The target was the vesicle transport v-SNARE N-terminal domain-containing protein from Xylariales.

Target sequence: MDPSFDEVMENLRAMQDKANEQHRAAMTEANVPLATLGREHTEAMDEADARLVGLSHFEQDAAGNSERLRSHVNEYEREIAEADRRLRSLSQSESSESGNSENGRPRGGSQ

Starting binder: MSEEEEREKELEEIRKIEERMKRQLEIVKENFSDVLTEDELKELEELVNSVKDVKTVKDAERLLIKKNKIILKIAKRYLEEVEEEEEE

Folding the sequences together gives this model.
Amino acid sequence: MDPSFDEVMENLRAMQDKANEQHRAAMTEANVPLATLGREHTEAMDEADARLVGLSHFEQDAAGNSERLRSHVNEYEREIAEADRRLRSLSQSESSESGNSENGRPRGGSQ
Amino acid sequence: MSEEEEREKELEEIRKIEERMKRQLEIVKENFSDVLTEDELKELEELVNSVKDVKTVKDAERLLIKKNKIILKIAKRYLEEVEEEEEE
């Protein structure tokens, strides 16, 4: 007896819902070990750091190819934004209320 | 004892973050000096020094993200210079 595709899809949804609930519960626990959170954040920052080093090497190895350099700068920006999101998500779960107006938006960009 | 051990681990993690920030600053000074302003250098140095005053790993990570956002701005400026020189 093999399960139907509908049963597989229902099981996957249930697993996804359970994983999301477990993640949210872990985020609201005050006792989440800081070392574990630091490791996940540090791994994202390691990727961004390696990207920064790679950017400094483009001038030496790929002279005249600014399109690849632009792609690396865009990836660096994405990696920083993702690390920021992971850290804010943890803070949002701990505070659980007023993290809505502090996303670091510039006041008007008139500088 | 277990509390002291966790405290020492947290301080060690903060020290590792500080060393990472110092290393990043050296990379920026050595490779992006033409686009690095004195105000940005001072701001980056102040962020590195502020790590010494933080008490938690989470606060140290917030400083690291803030520093990398500044470095991103410098990297974008560097890209603009490279693009201007290559558009001939």

Every structure here, and the effect of every sequence change, was inferred by computation rather than measured.

Round one made E61N and I65L in the binder's third helix. Both old residues lay against target His41 and Leu87, and Ile65 also reached Ala83 and Asp84. Against the starting design, predicted binding was about a tie, so the start remained the running best. Asn61 kept only His41 and Leu65 only Asp84, suggesting that the lost packing was dispensable.

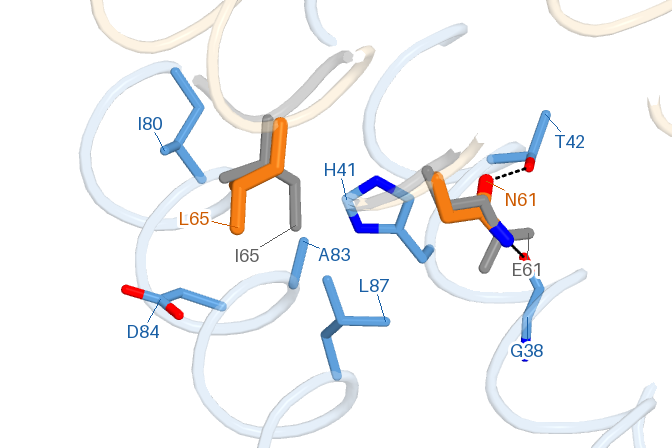
I65L and E61N near target His41, Asp84 and Leu87, with old side chains gray, new ones orange and target residues blue. Each close-up shows one of several predicted models, with close polar atoms joined by dashes; the text counts only contacts that most of the models share.

Round two tried L72Q, where the binder's leucine rested on target Tyr76 and Glu77. With glutamine in its place, predicted affinity fell sharply. The variant could not be placed reliably on the target, perhaps because a polar amide is a poor replacement for leucine beside an aromatic ring.

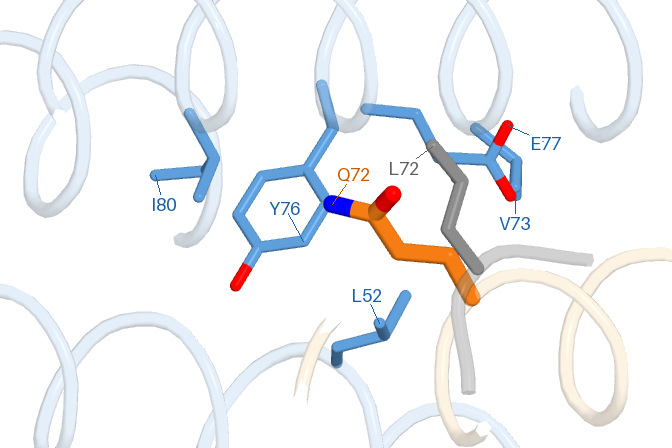
L72Q with target Tyr76, Glu77 and Ile80.

Round three combined N49K and A75L. Binder Asn49, in the second helix, had no lasting target contact, while Ala75, in the third, grazed target Leu55 and Val73. The variant showed improved predicted binding and became the running best. Lys49 stayed out of contact, but Leu75 nestled against target Leu55, Val73 and Tyr76. Filling that hydrophobic space is the likelier explanation, though the substitutions were not tested apart.

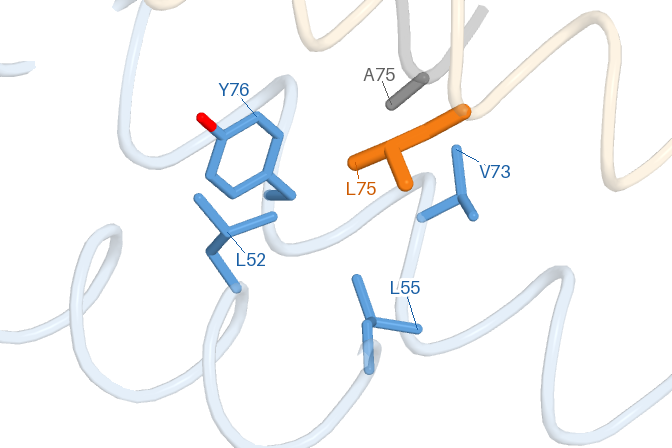
A75L among target Leu52, Leu55, Val73 and Tyr76.

Round four brought Q24N and I65T. Binder Gln24, in the first helix, hydrogen-bonded to target Asp49 and touched Leu52; Ile65 sat by target His41, Ala83, Asp84 and Leu87. Under this pair, computed affinity moved upward, and both were carried forward. Asn24 kept the same partners, while Thr65 hydrogen-bonded to target Asp84. The binder also shifted, bringing its first helix onto target Leu34 and Leu37. Either the new bond or the new seating may have helped.

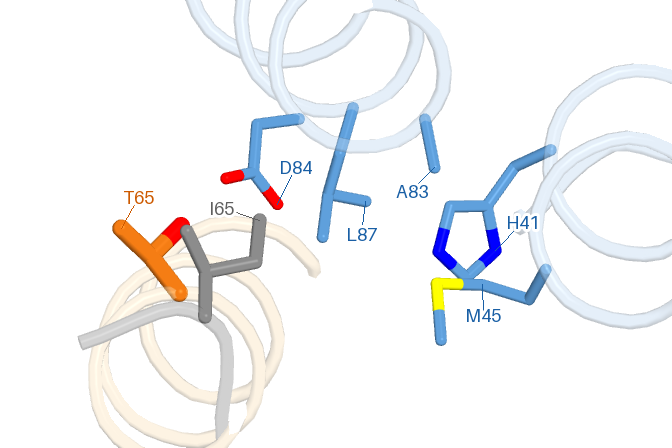
I65T near target His41, Asp84 and Leu87.

Round five tested N31R and E61W. Binder Asn31 touched target Ser56, and Glu61 now lay on target Leu87 and Arg88 and hydrogen-bonded to Ser91. Predicted binding roughly tied with the running best, which stayed in place. Arg31 still met Ser56, and Trp61 covered target Gly38, His41 and Leu87. The binder shifted and lost first-helix contacts with target Leu34 and Leu37, so gains and losses may have cancelled.

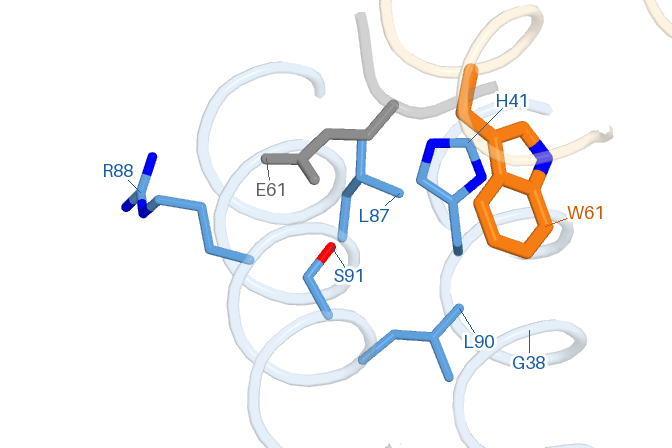
E61W with target Gly38, His41, Leu87 and Ser91.

Round six made K76R and E83F in the third helix, where binder Lys76 formed a salt bridge with target Glu77, and binder Glu83 with target Arg70. With these substitutions, expected affinity dropped steeply. No dependable bound arrangement emerged. Arginine preserves a positive charge, whereas phenylalanine cannot form a salt bridge, making E83F the stronger suspect.

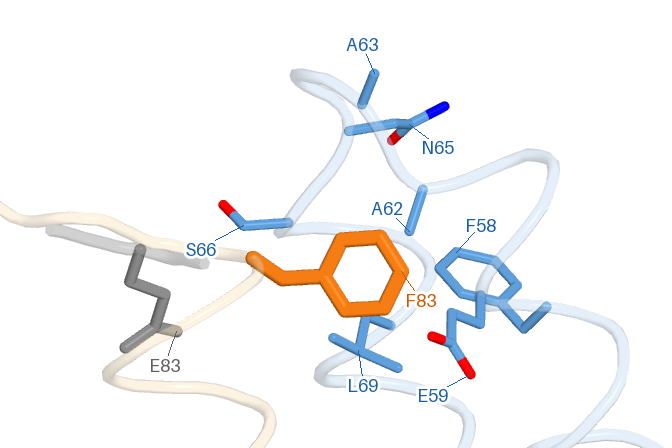
E83F, with the variant laid onto the earlier design's pose, near target Phe58, Ser66 and Leu69.

Round seven paired N24I with E83R. Binder Asn24 hydrogen-bonded to target Asp49 and touched Leu52, while Glu83 paired with target Arg70. The variant showed greatly reduced binding in the prediction. Ile24 touched the same residues without the hydrogen bond, and Arg83 found no stable partner. Like-charge repulsion from Arg70, the missing bond, or both could be responsible.

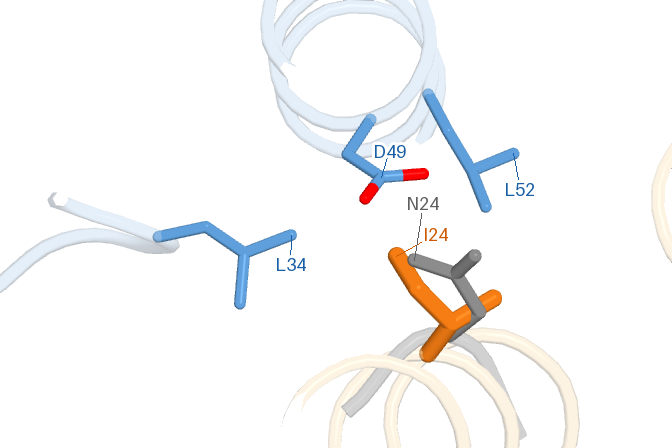
N24I near target Asp49 and Leu52, with the old binder laid onto the new pose.

Round eight introduced R20M and L72M. Binder Arg20, in the first helix, formed salt bridges with target Asp46 and Asp49 and hydrogen-bonded to the Met45 backbone. Leu72 rested on target Tyr76, Glu77 and Ile80. Under these substitutions, modelled affinity moved far downward. Met72 retained leucine's partners, but Met20 merely touched Met45, and contacts with target Leu34 and Leu37 were lost. Removing the positive charge beside the aspartates seems the likelier cause.

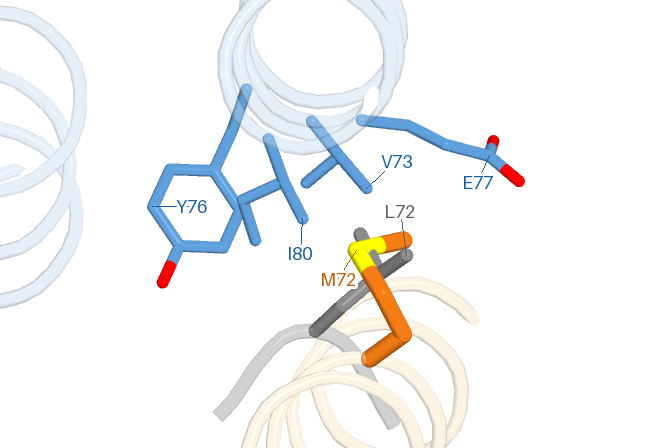
L72M against target Tyr76, Glu77 and Ile80.

Round nine shortened binder side chains with L75V and E83D. Leu75 contacted target Leu52, Leu55, Val73 and Tyr76, and Glu83 paired with target Arg70. In predicted binding, the running best had a large advantage. Asp83 kept the salt bridge and added a hydrogen bond to target Ser66, but Val75 reached only Val73. Valine probably left the hydrophobic space underfilled, although the shorter acid may also have mattered.

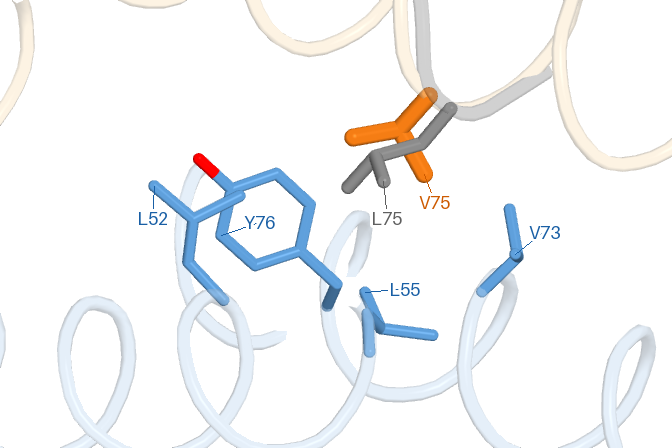
L75V with target Leu52, Leu55, Val73 and Tyr76.

Round ten tried D39K in the binder's second helix, where the aspartate had no persistent contact with the target. When lysine went in, predicted affinity rose, and this became the running best. Lys39 had no persistent contact either, so the contacts do not explain the gain.

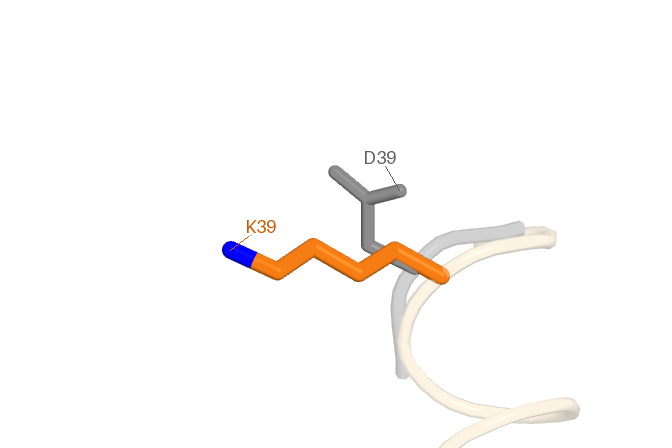
D39K, with no target residue close enough to be drawn.

Round eleven made T65V, replacing the binder threonine that hydrogen-bonded to target Asp84. The variant showed much weaker computed binding. Val65 touched target Met45, Asp84 and Leu87, but could not make the hydrogen bond. Because valine is nearly threonine's shape, the hydroxyl appears to have been worth more here than extra nonpolar contact.

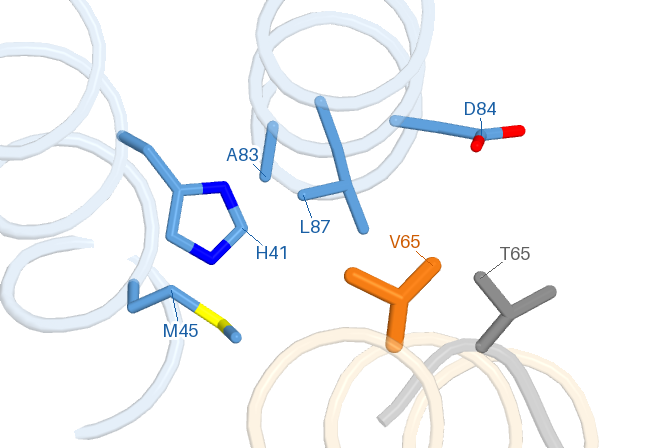
T65V near target Met45, Asp84 and Leu87.

Round twelve combined R20K and N68G. Binder Arg20 engaged target Met45, Asp46 and Asp49, while Asn68, in the third helix, touched target Ile80 and hydrogen-bonded to Asp84. Under this pair, predicted affinity moved steeply downward. Lys20 kept only the Asp46 salt bridge, Gly68 just brushed target Tyr76 and Ile80, and the binder shifted. Lysine lacks arginine's broad hydrogen-bonding group, and glycine tends to loosen helices, so either could have contributed.

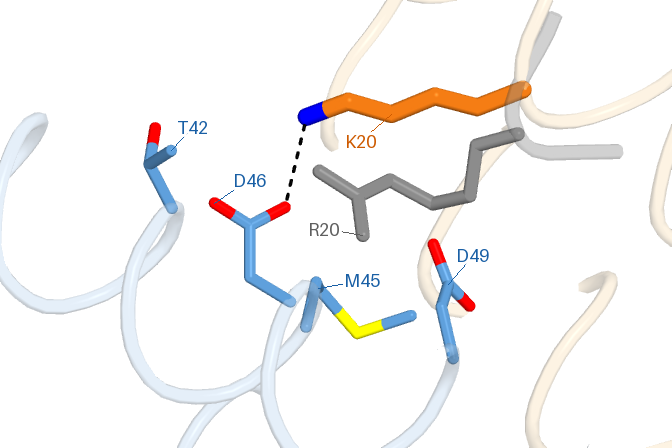
R20K with target Met45, Asp46 and Asp49.

Round thirteen tested E6R and K58L. Binder Glu6, early in the first helix, skimmed target Pro33 and Ala35; Lys58, early in the third, touched target Ser91. The predicted advantage went to the running best by a wide margin. Arg6 held no contact, and Leu58 settled on target Leu87 and Leu90. The binder shifted away from target Leu34 and Leu37, but round five had tolerated a similar loss, so the cause remains unclear.

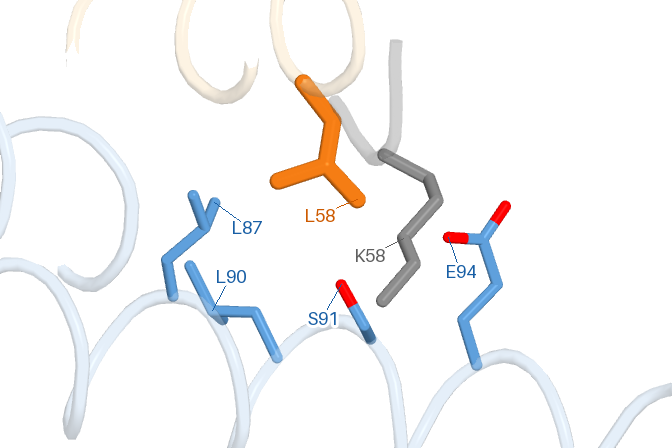
K58L near target Leu87, Leu90 and Ser91, with the old binder laid onto the new pose.

Round fourteen made E61A and L64E in the third helix. Binder Glu61 contacted target Leu87, Arg88 and Ser91, and Leu64 lay on target Met45 and Leu87. With both substitutions, expected affinity rose, and they entered the running best. Ala61 touched target His41 and Leu87, while Glu64 hydrogen-bonded to His41 and still met Met45. The first helix gained contacts with target Gly38, Arg39 and His41. A polar partner for the histidine, with a small neighbor leaving room, may explain the gain.

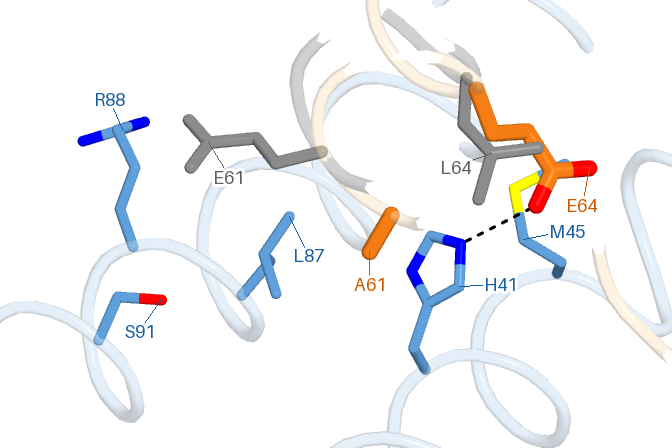
E61A and L64E around target His41, Met45 and Leu87.

Round fifteen brought L75R and E86W. Binder Leu75 sat among target Leu52, Leu55, Val73 and Tyr76. Glu86, near the binder's C-terminus, hydrogen-bonded to the side chain and backbone of target Ser66. The variant showed severely reduced predicted binding. Its position on the target was uncertain; a charge among hydrophobic residues and a bulky ring at a polar site are both plausible causes.

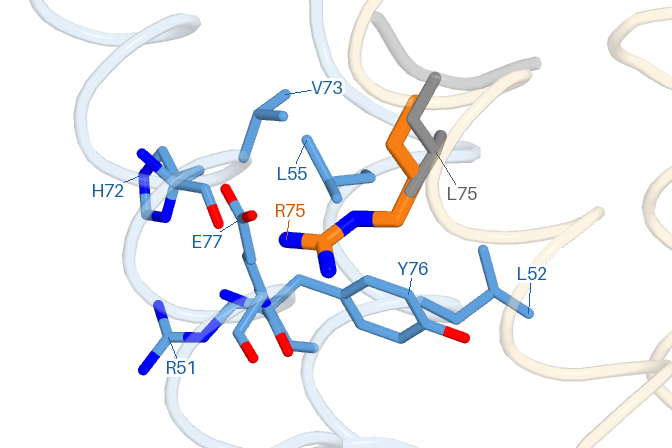
L75R, with the variant laid onto the earlier design's pose, among target Leu52, Leu55, Val73 and Tyr76.

Round sixteen paired E10W with T65N. Binder Glu10 touched target Leu34, and Thr65 now simply rested against target Asp84. Under these substitutions, computed affinity moved far downward. Trp10 still touched Leu34, and Asn65 hydrogen-bonded to Asp84, but the first helix lost contacts with target Arg39 and Thr42. Tryptophan's bulk may have disturbed that helix, or asparagine may have fitted poorly. A bond to Asp84 was evidently no guarantee.

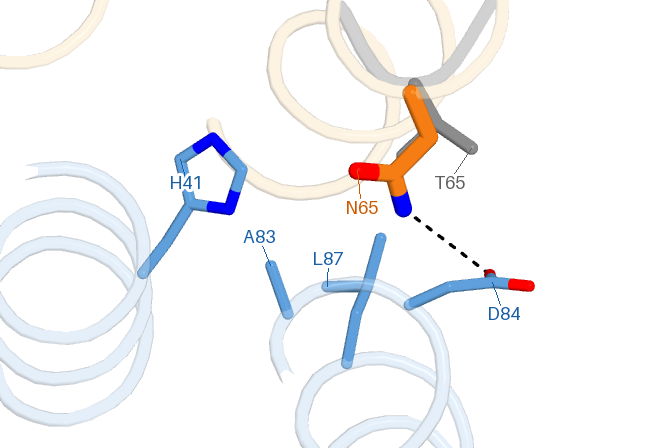
T65N with target His41, Asp84 and Leu87.

Round seventeen tried E86L, replacing the binder glutamate that hydrogen-bonded to target Ser66. Predicted binding strongly favored the running best. Leu86 scarcely reached the serine, and binder Val82 lost its contact there too. Those hydrogen bonds probably secured this end of the helix, consistent with the earlier tryptophan variant.

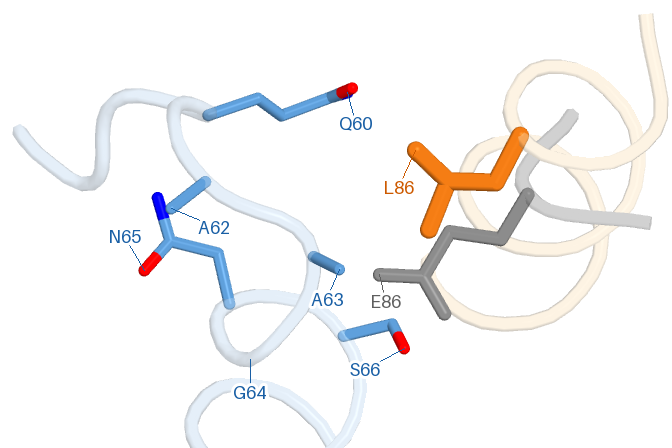
E86L near target Gly64, Asn65 and Ser66.

The best design overall came from round fourteen, carrying Q24N, D39K, N49K, E61A, L64E, I65T and A75L. Its modelled interface was confident, and its predicted binding far exceeded that of the start.

Final binder: MSEEEEREKELEEIRKIEERMKRNLEIVKENFSDVLTEKELKELEELVKSVKDVKTVKDAARLETKKNKIILKILKRYLEEVEEEEEE

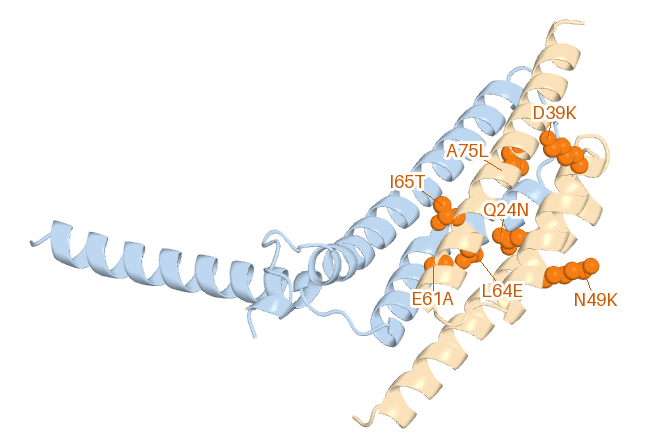
The final complex, with the target pale blue, the binder pale orange and side chains that differ from the start as orange spheres.

For this target, the predictions favor a hydrophobic center surrounded by matched polar contacts, supplied by the binder's first and third helices. Leucine suits binder position 72, against target Tyr76 and Ile80, and position 75, against target Leu52, Leu55, Val73 and Tyr76. Threonine suits binder position 65, beside target Asp84, and glutamate suits position 86, at target Ser66.

With less certainty, because they changed only in pairs, the predictions favor binder Arg20 and Asn24 near target Asp49, Ala61 and Glu64 at target His41, and Glu83 opposite target Arg70. Binder Lys39 was favored without any contact to explain it.

The predictions argue against glutamine at binder position 72, short or charged side chains at 75, and nonpolar replacements for Arg20, Thr65, Glu83 or Glu86. Even conservative substitutions deserve caution, since keeping a charge or a shape often failed to preserve predicted binding.